Designing a nanobody against an ABM domain-containing protein

The target is an ABM domain-containing protein from the Asgard group, with this sequence: MDSCKKDNSFVVMLKWDTMEEAHDKIKQKCILIQNVGNLLEKYQFGKTIVSYYRTGKLLLTEVDHIESILSKLFS

The binder, a nanobody, starts as: QVQLVESGGGLVQAGGSLRLSCAASGSTGTFFQMGWYRQAPGKQRELVAAINLAGNTYYADSVKGRFTLSRDNAKNTVYLQMNSLKPEDTAVYYCNVYDDTVYWGQGTQVTVSS

The site covers the target's helical residues His23, Lys27, Gln28 and Lys29, the loop residue Cys30, and the strand residues Ile31, Leu32, Ile33, Asn35, Glu41, Tyr43 and Gln44. Numbering is sequential along each chain and follows no antibody scheme. All structures and binding effects here come from prediction, not from laboratory tests. Each step alters the best design so far, called the incumbent.

Is the I51F/A54T variant a poorer binder than the starting design? Yes, it is predicted to be poorer. In the binder's CDR2, Ile51 only grazes target Ile31, and Ala54 brushes target Gln28 and Lys29. Both replacements are larger and may crowd the loop, but the variant has no reliable pose to confirm this.

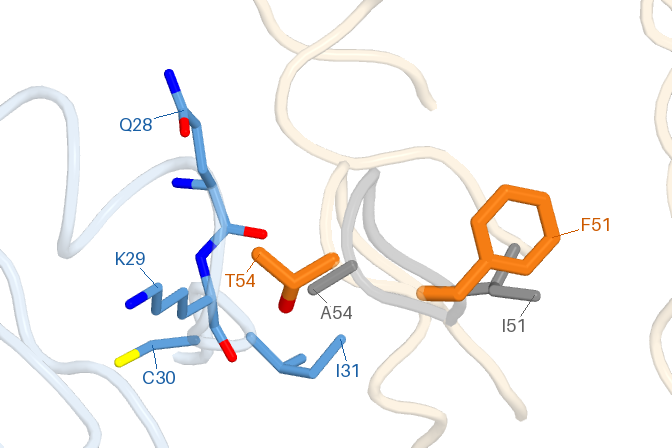
I51F/A54T laid onto the earlier pose near target Gln28 to Ile31, with old side chains gray, new ones orange and target residues blue. The close-ups each come from a single predicted structure, whose polar contacts are dashed; the text goes by what most predictions agree on, which may be fewer bonds.

If the incumbent acquires N52D/D100E, which way does binding move? Downward, by prediction. Binder Asn52 hydrogen-bonds to the backbone of target Gln28, Lys29 and Cys30, while Asp100 in CDR3 forms a salt bridge with target Lys27. Aspartate cannot donate hydrogen bonds as an amide does, a plausible cost, though the longer glutamate may also contribute.

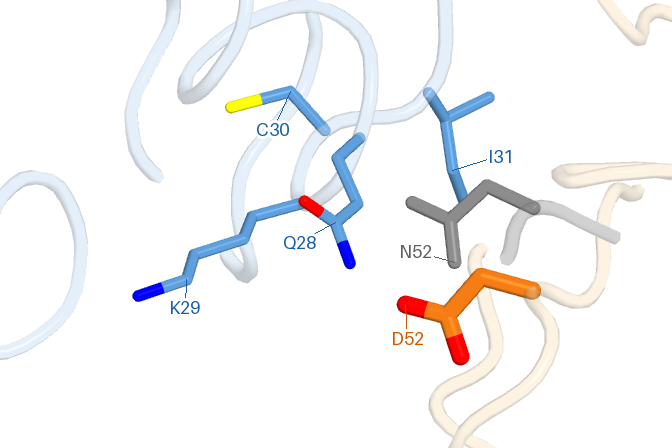
N52D beside target Gln28, Lys29, Cys30 and Ile31.

Is F32Y/T57I a gain-of-affinity pair? No, it reduces predicted affinity. Phe32 in CDR1 rests against target Lys27 and Gln28, whereas Thr57 in CDR2 hardly reaches target Ile31. The closer contact makes Phe32 the likelier source of trouble, but this step cannot separate them.

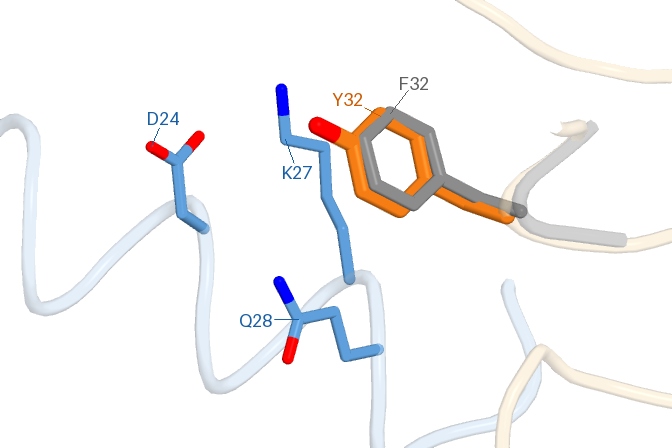
F32Y laid onto the earlier pose, with target Asp24, Lys27 and Gln28.

Does A54H/Y98F make a poorer binder than the incumbent? Yes, the modelled binding is weaker. Tyr98 in CDR3 lies against target Lys27 and Leu32, and phenylalanine keeps its ring but drops its hydroxyl. Either that lost polar group or histidine's bulk at binder position 54 could be responsible.

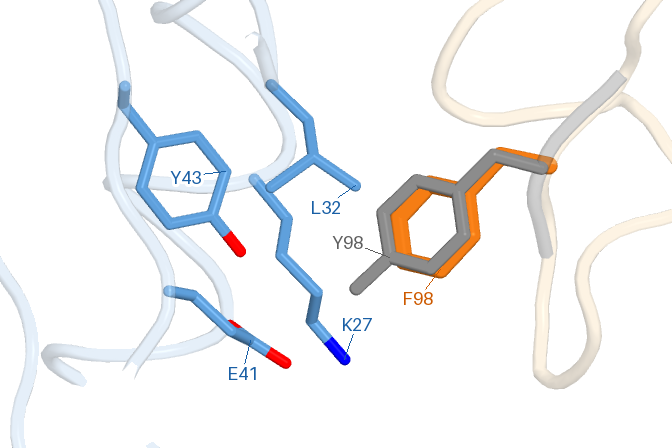
Y98F laid onto the earlier pose, among target Lys27, Leu32, Glu41 and Tyr43.

Suppose the incumbent takes on Q33S/T101V: where does binding go? It is expected to fall. Gln33 in CDR1 fits against target Ile31 and Leu32 and hydrogen-bonds to the Leu32 backbone. Serine is probably too short to do the same. Thr101 in CDR3 has no lasting target contact, though valine could affect the loop's shape.

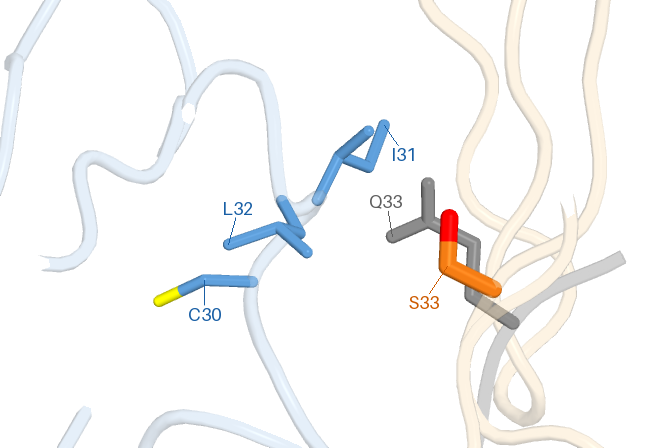
Q33S next to target Cys30, Ile31 and Leu32.

Does F32K/I51W bring a gain in affinity? No, computed affinity drops. Lysine replaces the binder ring that meets target Lys27 and Gln28, which may set like charges against each other. Tryptophan adds considerable bulk at binder position 51, where isoleucine scarcely meets the target.

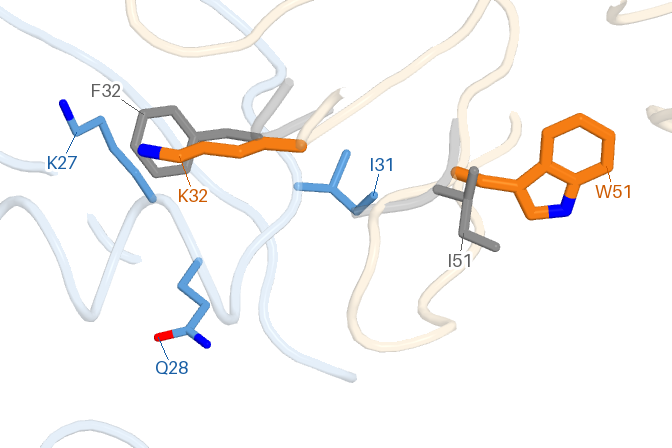
F32K/I51W with target Lys27, Gln28 and Ile31.

Is the variant with F32Y alone a poorer binder? Yes, it is predicted to be. Here a single added hydroxyl is enough to leave the complex without a dependable pose. The spot against target Lys27 and Gln28 may lack room for the oxygen, or a partner to bond with it.

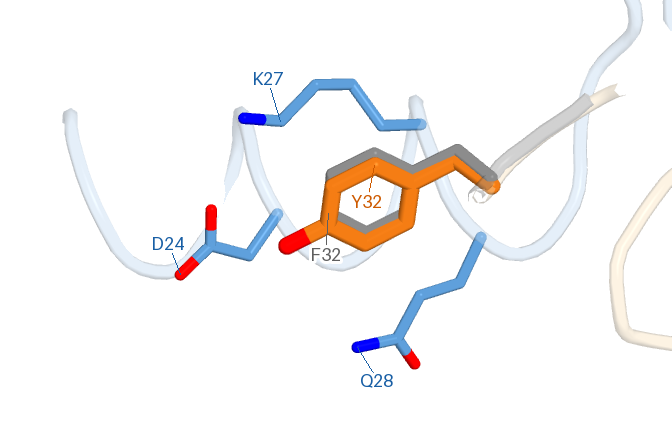
F32Y superimposed on the earlier pose beside target Asp24, Lys27 and Gln28.

Which direction would binding take with N56L/Y98D? Downward, according to the model. Leucine cannot make the side-chain hydrogen bond that Asn56 in CDR2 offers the backbone of target Lys29. Aspartate removes the binder's ring from target Lys27 and Leu32 and may be repelled by nearby target Glu41. Neither change is tested alone.

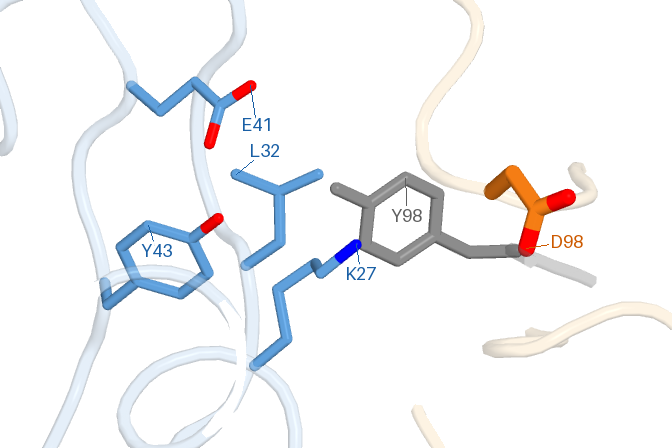
Y98D amid target Lys27, Leu32, Glu41 and Tyr43.

Is Q33S/A54L an affinity-raising combination? No, it lowers predicted affinity. Binder Ser33 has now fared poorly with two different companions, which suggests that glutamine's reach to the target Leu32 backbone matters. Leucine at binder position 54, near target Gln28 and Lys29, may carry its own penalty.

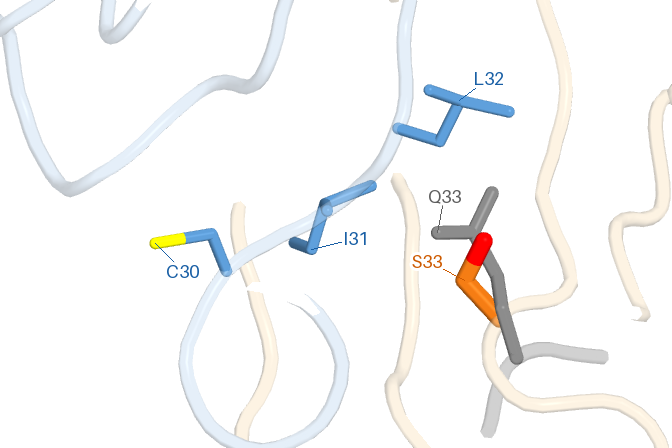
Q33S shown with target Cys30, Ile31 and Leu32.

Does the I51T/A54F variant bind more poorly than the incumbent? Yes, in the prediction it does. Both binder positions make only glancing contact beforehand, so the contacts explain little. Threonine may weaken the nanobody's own packing, or phenylalanine may crowd the end of the target helix.

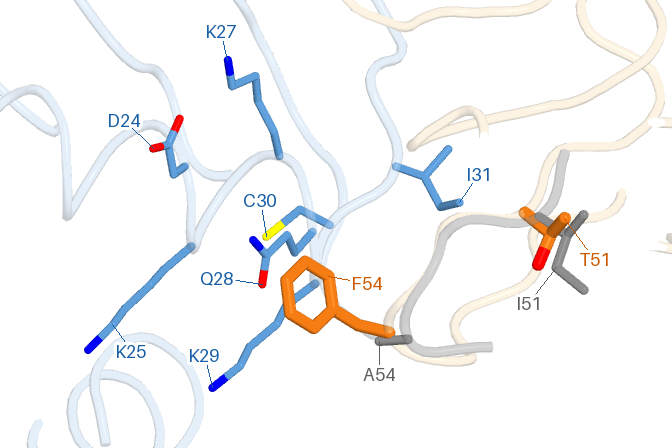
I51T/A54F laid onto the earlier pose, near target Asp24, Lys25 and Lys27 to Ile31.

If the incumbent, still the starting design, acquires A54G/Y58L, which way does binding move? Sharply upward, by prediction, and both changes are carried forward. Leu58 in CDR2 meets target Ile31 and Gln44 just as tyrosine does, and binder Gly54 only skims target Gln28. Elsewhere, binder Val102 gains contact with target Asn35, while binder Phe32 leaves target Gln28 and binder Asn56 loses its bond to target Lys29. The smaller side chains may let the nanobody settle differently, but neither can claim the credit alone.

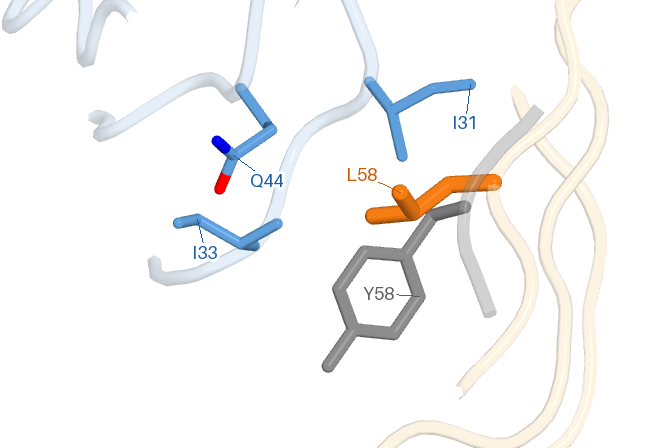
Y58L beside target Ile31, Ile33 and Gln44.

Is F32Y/L58Y a gain-of-affinity pair? No, predicted affinity falls steeply. The step adds a hydroxyl to the binder ring at target Lys27 and restores tyrosine where leucine meets target Ile31 and Gln44. Since F32Y is already unfavorable alone, the result does not reveal how much binder Leu58 is worth.

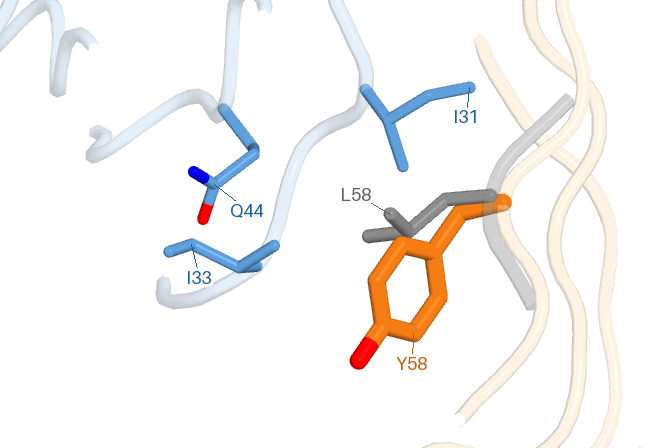
L58Y laid onto the earlier pose, with target Ile31, Ile33 and Gln44.

Is the D100N variant a poorer binder than the incumbent? No, it is predicted to be a better one, and it becomes the incumbent. Binder Asp100 has a salt bridge to target Lys27 but also sits close to the negative target Glu41. Neutral Asn100 holds Lys27 through a hydrogen bond and presumably escapes the repulsion. A salt bridge is best judged together with the charges around it.

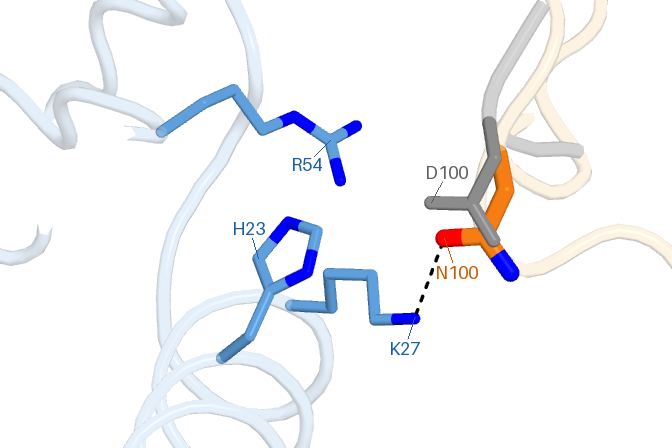
D100N with target His23, Lys27 and Arg54.

Where would binding go if the incumbent took on L58N/Y98G? Far downward, in the model. Asparagine puts a polar group where binder Leu58 covers target Ile31 and Gln44. Glycine deletes the side chain of binder Tyr98, which lies against target Lys27 and Leu32 and by now hydrogen-bonds to target Glu41. Either loss could explain why no convincing complex emerges.

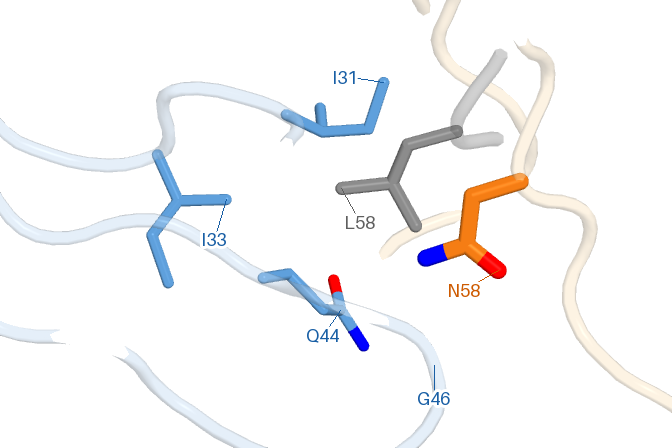
L58N near target Ile31, Ile33, Gln44 and Gly46.

Does A50I/G54P raise affinity? No, computed affinity is much lower. In CDR2, Ala50 lightly touches target Ile31, as Gly54 does target Gln28. Isoleucine may not fit, and proline may forbid a backbone shape the loop needs. Light contact does not guarantee that a position is free to vary.

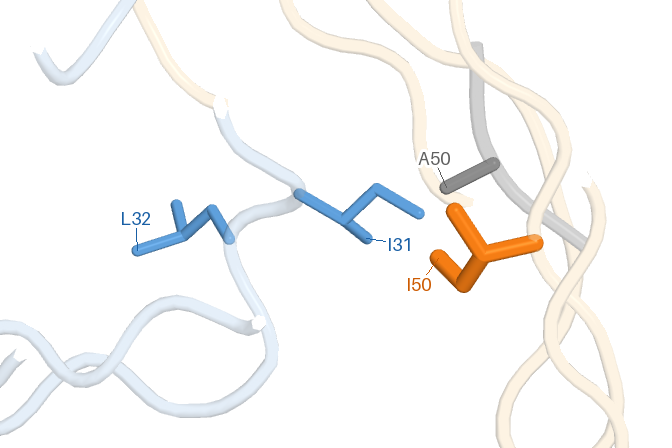
A50I beside target Ile31 and Leu32.

Is the L53I/N56V variant a poorer binder than the incumbent? No, its predicted binding is better, and both changes stay. In CDR2, Leu53 has no steady partner, whereas Ile53 leans on target Gln28. Binder Asn56, its hydrogen bond already gone, only grazes the target, while Val56 sits against target Lys29 and Ile31. Binder Ala50 also closes onto Ile31. Snugger nonpolar packing is a likely explanation, though each change's share is unknown.

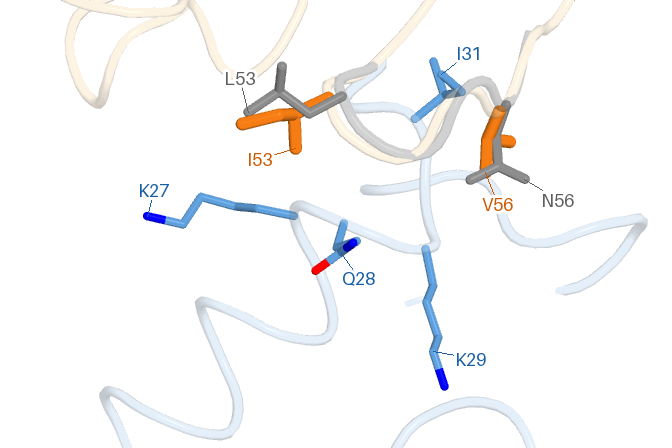
L53I/N56V with target Lys27, Gln28, Lys29 and Ile31.

The best design overall carries L53I/A54G/N56V/Y58L/D100N and is predicted to bind far better than the start, with moderate confidence in its interface. Its sequence is: QVQLVESGGGLVQAGGSLRLSCAASGSTGTFFQMGWYRQAPGKQRELVAAINIGGVTLYADSVKGRFTLSRDNAKNTVYLQMNSLKPEDTAVYYCNVYDNTVYWGQGTQVTVSS

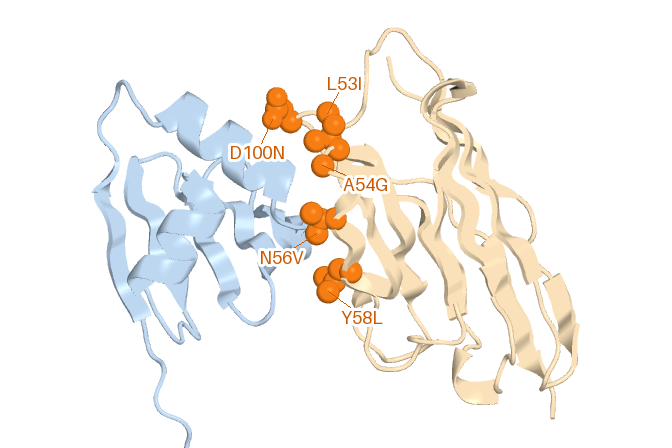
The whole final complex, with the target pale blue, the binder pale orange and side chains that differ from the start as orange spheres.

The predictions favor a binder that surrounds target Ile31 with compact nonpolar side chains, here Ala50, Val56 and Leu58. Binder Ile53 and Val102 extend the packing to target Gln28 and Asn35. They also favor polar groups that reach the target's backbone: binder Gln33 bonds to Leu32, framework Tyr37 to Ile33, and binder Asn52 to Lys27, Gln28 and Cys30. Around target Lys27, the preferred binder residues are a plain aromatic ring at 32, a neutral amide at 100, and a tyrosine at 98 that also bonds to target Glu41.

The clearest things to avoid in the binder, each isolated by a single change, are a hydroxyl on the ring at 32 and aspartate at 100, near target Glu41. On the weaker evidence of paired changes, the predictions also discourage shortening Gln33, charging position 52, replacing Ile51 or Tyr98, placing tyrosine or asparagine at 58, and adding bulk or rigidity at 50 and 54, where alanine and glycine are the favored residues.